Substitutions in a minibinder against a nuclear transport factor 2 family protein

We began with a helical minibinder of 93 residues, lying against a nuclear transport factor 2 family protein from Actinomycetes. Every structure and binding effect here came from computation, and none was measured.

The target: MTSQITDRMTTLIDESDIIRLLTRYAWCVDDKRWDDWAACFTDDTVITMPFASRSGREGLADWGRTALEPFDSTHHMSTNFEIVIDGDQAAARSKFQAVHVHVAARTDQHFIESGTYRWEFARTPDGTWLISSCTISVSWTAGKDETGLAGG

The starting binder: SETLVERLANMSPEEAAEFAEEYLKAEGTSPEEVLERLKAKAAEAGMEPNDYGLEWISQRTPDVEPLKRIAKMPRPTMLAALLVLLVRPSIIF

A model of the two together, with the target as the first chain:
């Protein structure tokens, strides 16, 4: 197998592993598996929100649970991945839409956020990819967050 | 139970300032960082920071009556409340 073919296969594998990581991220949130969700991140990860940032994996599971626990369910969808791999580091961006359900029977009362994620990744010594940075940009919303902005 | 907006609407200026510092510290940030980001976003929108912040929050709260009370508070208290309300743990994929 030529060197060029091997390089393209390595890139394809890394891209697939990154997409599977981000897919696991979304399933963990929607399944309320907060320890597994936090395990998607590096120890020194940074999550950047529109008005603040949060550093470190410590306490991240509790933080995520507190933020989304008041919703009956959530549906996180991400698409349109652009991925760039540079050795043991990678970056990506994706579109997202996240539906937050207050009451399942009240379909006109969902809170919807749509926007863009910017991601950074680091390869661990055992060869797996983890999220080292997540920047959240909200483009638009629909409905209202009826949780009252609880802070935990 | 009382929402965060309702709690803030019922605080004195001193209570709101202390609450904001503690809340934002627990979120890994500070009033100064949140205010800096608010000013930057408001400038991009051609708006005053307090107006931008109130509009952002109003799009995300079902009960705007406590928010209207916050908007009428003395500016130091209103600012403390805005900074807390702008920082919400949110998992958006």
């Amino acid at each position: 197998m030529t060197s060029q073919i091997t390089d393209r296969m390595t890139t394809l594998i890394d891209e697939s592993d990154i997409i599977r990581l981000l897919t696991r991220y979304a399933w963990c949130v929607d399944d309320k598996r907060w320890d597994d969700w936090a395990a998607c991140f590096t120890d020194d990860t940074v999550i950047t929100m529109p008005f603040a940032s949060r550093s470190g994996r410590e306490g991240l599971a509790d933080w995520g649970r507190t933020a989304l626990e008041p919703f009956d369910s959530t549906h996180h969808m991400s698409t349109n991945f652009e991925i760039v791999i540079d050795g043991d580091q990678a970056a990506a961006r994706s579109k997202f839409q996240a539906v937050h359900v207050h009451v399942a029977a009240r379909t006109d009362q969902h809170f919807i956020e749509s926007g863009t994620y910017r991601w950074e990744f680091a390869r661990t010594p055992d060869g797996t990819w983890l999220i080292s940075s997540c920047t959240i940009s909200v483009s638009w919303t629909a409905g209202k967050d009826e949780t009252g902005l609880a802070g935990g | 139970s009382e929402t965060l907006v309702e709690r803030l609407a019922n605080m004195s200026p001193e209570e709101a300032a202390e609450f904001a510092e503690e809340y934002l510290k627990a979120e890994g940030t500070s009033p100064e960082e949140v205010l800096e980001r608010l000013k930057a976003k408001a400038a991009e929108a051609g708006m005053e920071p307090n107006d931008y912040g109130l509009e952002w929050i109003s799009q995300r709260t079902p009960d705007v009556e406590p928010l209207k009370r916050i908007a009428k508070m003395p500016r130091p208290t209103m600012l403390a409340a805005l900074l807390v309300l702008l920082v919400r743990p949110s998992i958006i994929f």

The binder's Arg37, Leu38, Lys41, Trp56 and Leu86 gathered around a target loop at Pro50 and Phe51. Its Ser58, Arg60 and Arg88 met the target's tail at Lys144 and Asp145, while its terminal Phe93 reached the target's Tyr25 and Tyr117. Each mutant was built on, and compared with, the best design up to then, which I'll call the parent sequence.

The first mutant was L86Y, in the binder's sixth helix, where leucine rested against the target's Phe51. When it was applied, predicted binding went far down. No reliable placement emerged, perhaps because a larger, hydroxyl-bearing ring did not fit among the side chains around Phe51.

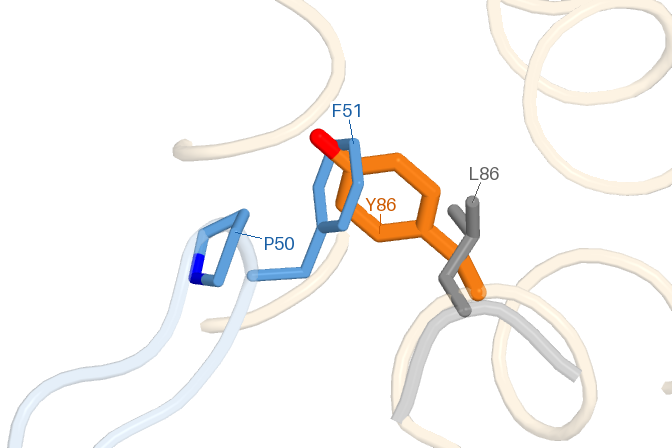
L86Y overlaid on the earlier pose beside Pro50 and Phe51, with the old side chain gray, the new one orange and target residues blue. Only one of the repeated predictions is pictured each time, with dashes for its possible hydrogen bonds; only those that persist from model to model count as bonds in the text.

In L4Q+L38I+K41L, the binder's Leu4 had touched the target's Leu149, while Leu38 and Lys41, in the third helix, had met Phe51, the lysine also reaching Pro50. The combination seemed to diminish predicted affinity. Its pose was uncertain, and I could not single out one substitution.

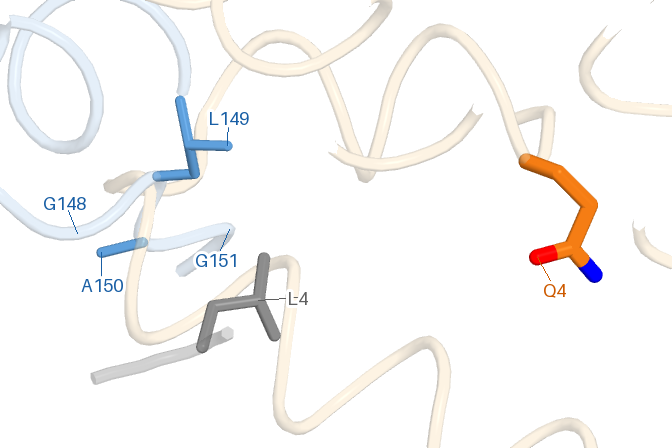
L4Q overlaid on the earlier pose, near the target's Gly148, Leu149, Ala150 and Gly151.

R88Y replaced a sixth-helix arginine that formed a salt bridge with the target's Asp145 and touched Leu149. Taken on its own, it appeared binding-neutral in the model. The binder shifted, bringing Tyr88 against the target's Thr66 and Gln59 against its His102 and Phe111. These contacts may have offset the lost charge pair.

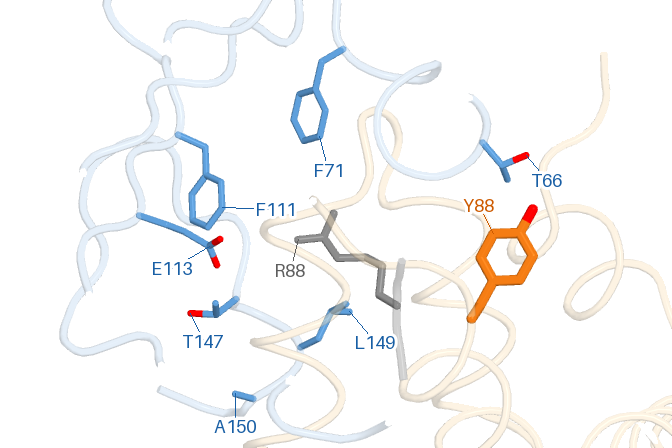
R88Y with target residues including Thr66, Phe111 and Leu149.

E33L+V34F+R37V altered the third helix, where Glu33 hydrogen-bonded to the target's Ser53, Val34 grazed Phe51 and Ala52, and Arg37 lay against both. Versus the parent sequence, predicted binding was much weaker. The complex could not be placed with confidence; removing polar groups and adding bulk beside the loop were both possible causes.

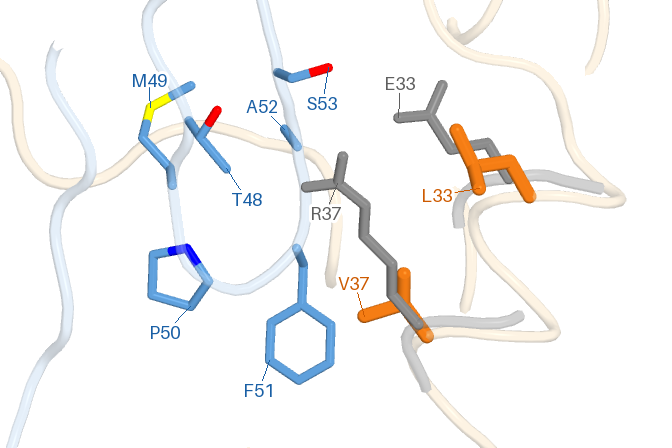
R37V and E33L beside the target's Thr48 through Ser53.

L85F enlarged a sixth-helix leucine that only brushed the target's Leu149. With it, the binder's modelled hold was essentially unchanged. The ring settled against Leu149, as did the binder's Ile57 and Leu67, but its Leu4 and Arg88 let go, suggesting an even exchange.

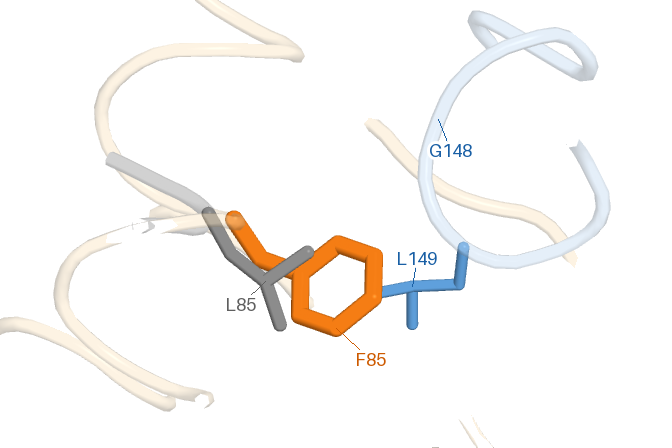
L85F beside the target's Gly148 and Leu149.

L85N put a polar amide at that same light contact. I'd call it neutral for predicted binding. Asn85 also met the target's Leu149, and the binder's Arg88 traded that residue for a hydrogen bond to the Thr147 backbone. Position 85 apparently cared little about size or polarity.

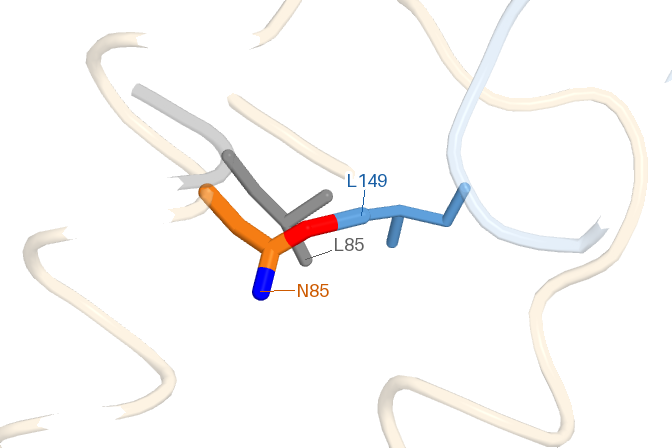
L85N beside the target's Leu149.

E33S+K41R+L86F changed the binder's partner for the target's Ser53 and two residues flanking Phe51. When these were applied, computed binding fell steeply. No dependable pose remained. An aromatic ring at 86 was again a suspect, though this mutant did not isolate it.

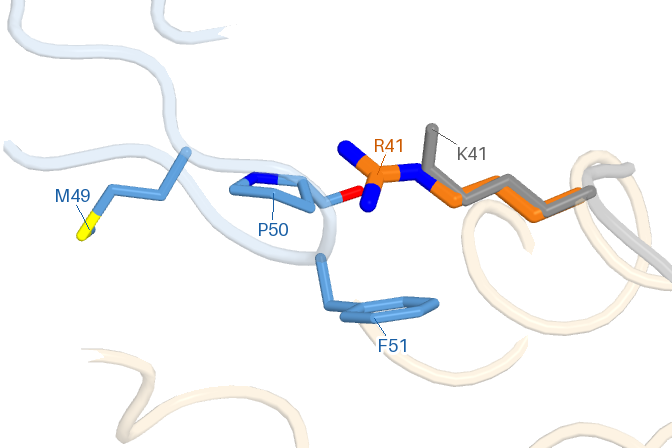
K41R overlaid on the earlier pose, near the target's Met49, Pro50 and Phe51.

V34K replaced the third-helix valine that lightly touched the target's Phe51 and Ala52. It seemed to reduce predicted affinity. The placement was doubtful, but a charged amine would plausibly sit poorly beside that nonpolar patch.

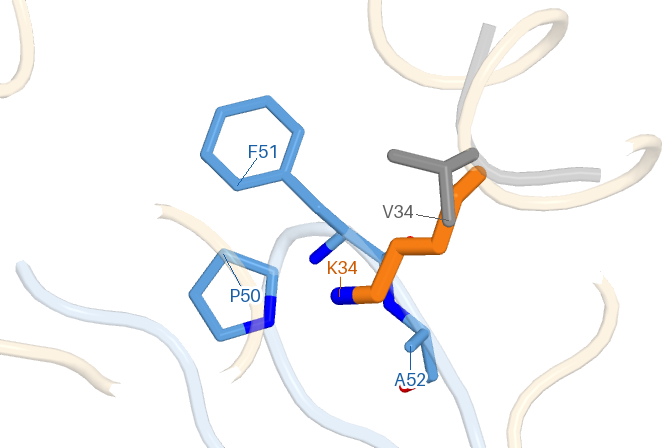
V34K overlaid on the earlier pose, near the target's Pro50, Phe51 and Ala52.

In R37W+S58A+R88K, the binder's Arg37 had covered the target's Phe51 and Ala52, Ser58 had bonded through its backbone to Lys144, and Arg88 had paired with Asp145. Taken together, these appeared to disfavor binding strongly in the model. Without a trustworthy pose, the contacts offered no explanation.

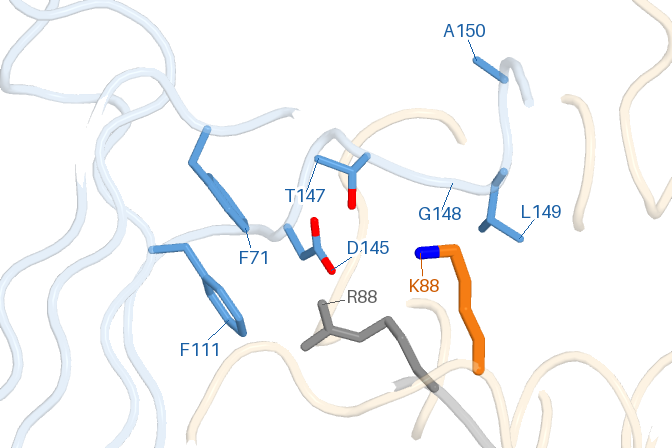
R88K with target residues including Asp145, Thr147 and Leu149.

K41R then came alone, at the lysine lying across the target's Pro50 and Phe51. Against the parent sequence, predicted binding was about equivalent. Arginine kept both contacts, presumably through its similar hydrocarbon stem. That pointed to E33S, L86F or the combination as the trouble in the earlier triple.

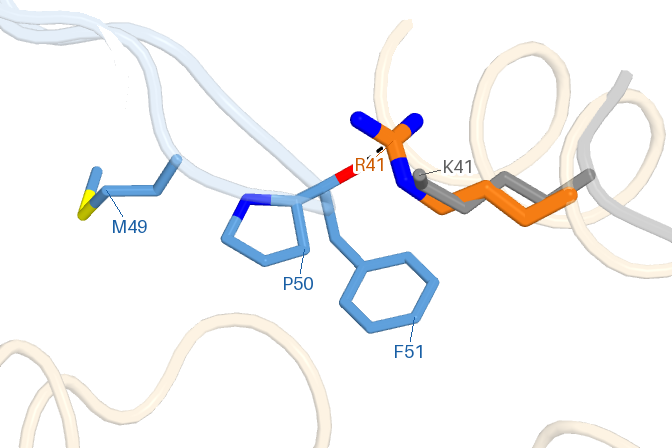
K41R beside the target's Met49, Pro50 and Phe51.

S1G changed the binder's first residue, which had no lasting contact with the target. With it, the predicted hold tightened. Glycine made no lasting contact either, so the interface did not explain the gain. This mutant became the parent sequence.

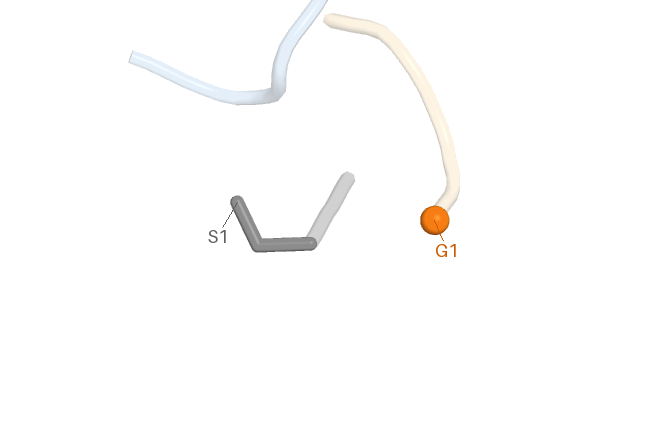
S1G, with no target residue near enough to draw.

Next was R60Y+I92T+F93I. In this parent sequence, the fourth-helix Arg60 touched the target's Phe111 and bonded backbone to backbone with Asp145, while the terminal Ile92 and Phe93 touched the target's Leu68 and Tyr25, respectively. I'd call the trio a winner for predicted binding. Tyr60 kept arginine's contacts, and both it and Thr92 hydrogen-bonded to the target's Glu113. Ile93 nestled among the target's Val29, Trp34, Trp37, Trp63, Gly64 and Leu68, its backbone bonding to Tyr117. Filling that hydrophobic pocket and satisfying a carboxylate may have outweighed contacts lost at the binder's Glu27, Thr29 and Glu33. No substitution could take sole credit, and all three were carried forward.

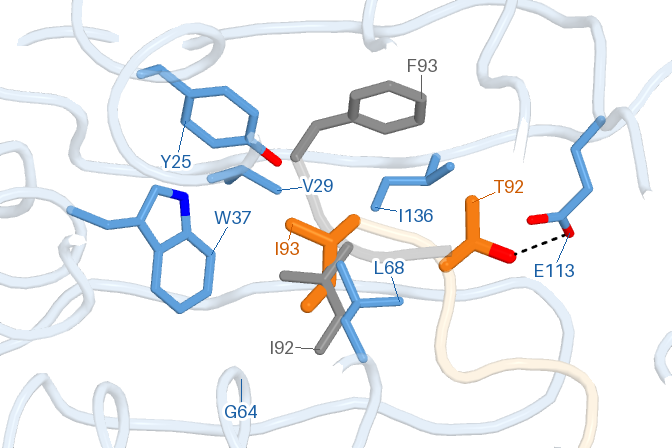
F93I and I92T among target residues including Val29, Trp37, Leu68 and Glu113.

P89Y replaced a sixth-helix proline that scarcely reached the target's Leu149. When it was applied, predicted binding went far up. Tyr89 lay against the target's Asp145 and Gly148, and the binder's Arg88 gained a salt bridge to Asp145 and a hydrogen bond to Thr147. Its Tyr60 moved from the target's Glu113 to Thr141. The broad ring probably gave the target's tail a surface to rest on, and losing proline may have eased the helix. This became the parent sequence.

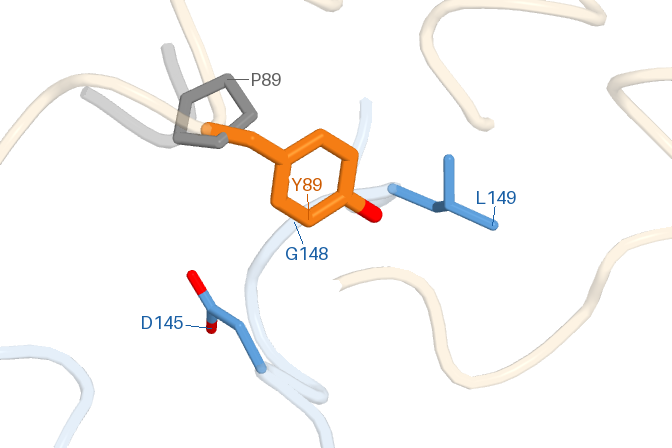
P89Y beside the target's Asp145, Gly148 and Leu149.

I91A shortened a residue in the binder's terminal loop that leaned on the target's Trp63. It seemed to diminish predicted affinity sharply. Alanine only skimmed Trp63 and Met49, likely leaving a gap where the branched side chain had been.

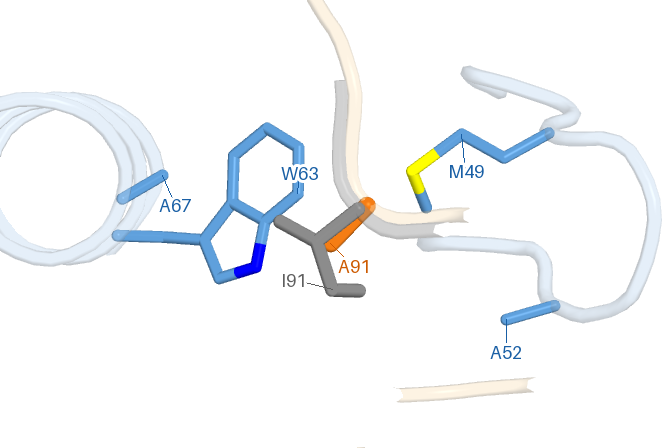
I91A near the target's Met49, Ala52, Trp63 and Ala67.

S90N changed a sixth-helix serine that touched the target's Pro50 and Phe51 and hydrogen-bonded to the Phe51 backbone. Taken on its own, it appeared to disfavor modelled binding heavily. Asparagine kept only the packing against Phe51, and the binder's Arg88 lost its salt bridge. The longer amide probably could not bond where the small hydroxyl had.

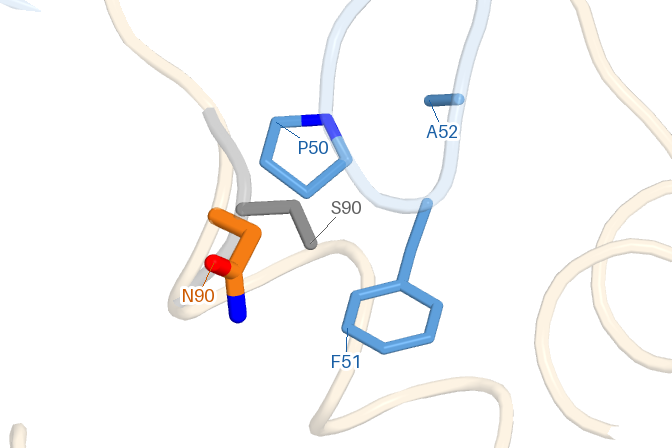
S90N beside the target's Pro50, Phe51 and Ala52.

Y60W enlarged the binder's ring on the target's Phe111 and Thr141. Versus the parent sequence, predicted binding was weaker. Tryptophan kept those contacts and added the target's Glu113 and Val138, but the binder's Arg88 lost its bond to the Thr147 backbone. The extra bulk may have nudged the target's tail out of place.

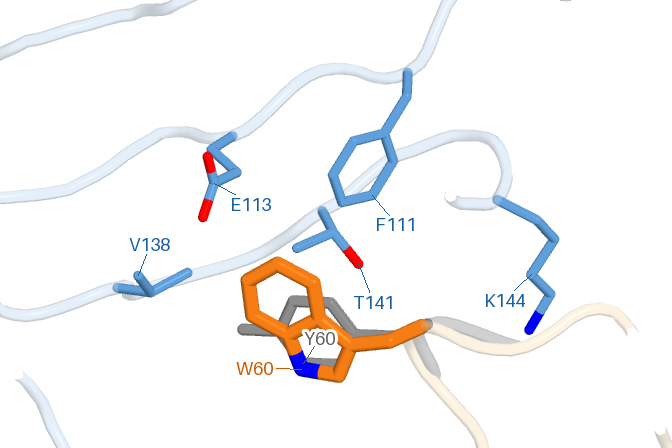
Y60W with target residues including Phe111, Glu113, Val138 and Thr141.

In T3D+K41L+Y60N, the binder's Thr3 had touched the target's Leu149, Lys41 had spanned Pro50 and Phe51, and Tyr60 had covered Phe111 and Thr141 while bonding to the Asp145 backbone. With these substitutions, the predicted hold loosened greatly. Asp3 had no stable partner, Leu41 reached only Phe51, and Asn60 hardly met the target. Any of these losses could have contributed.

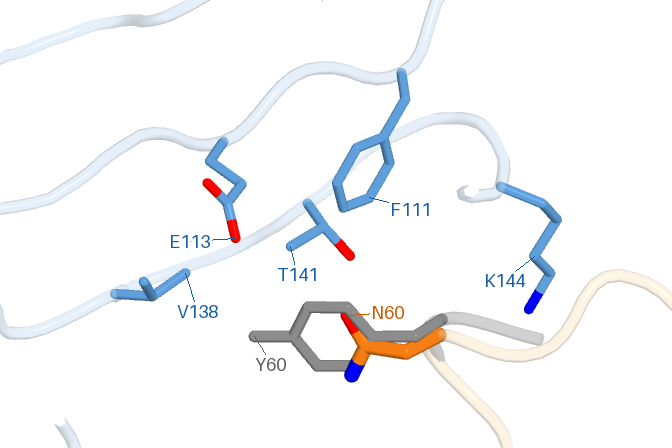
Y60N with target residues including Phe111, Thr141 and Lys144.

The best design overall therefore carried S1G+R60Y+P89Y+I92T+F93I. It was predicted to bind far better than the start, with a confidently modelled interface.

Its sequence: GETLVERLANMSPEEAAEFAEEYLKAEGTSPEEVLERLKAKAAEAGMEPNDYGLEWISQYTPDVEPLKRIAKMPRPTMLAALLVLLVRYSITI

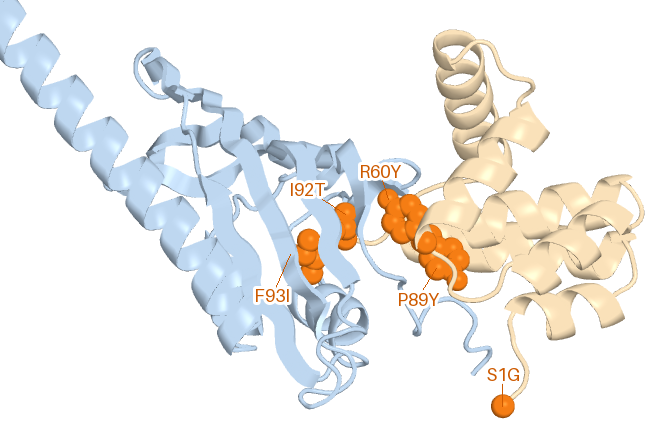
The whole final complex, with the target pale blue, the binder pale orange and side chains that differ from the start as orange spheres.

So what did this target want? Around its Pro50 and Phe51, the predictions favored a close-fitting collar on the binder: leucine at 86, a small hydroxyl at 90, valine at 34, and lysine or arginine at 41. Against its Trp63, they favored a substantial hydrophobic side chain at 91. The preferred design also placed Ile93 in the target's hydrophobic pocket, Thr92 at Glu113 and Tyr60 on Phe111, although these arrived together. Along the target's tail, the predictions strongly favored tyrosine at 89, with Arg88 beside it pairing with Asp145, while position 85 was tolerant. They argued against tyrosine at 86, lysine at 34, asparagine at 90, alanine at 91 and tryptophan at 60.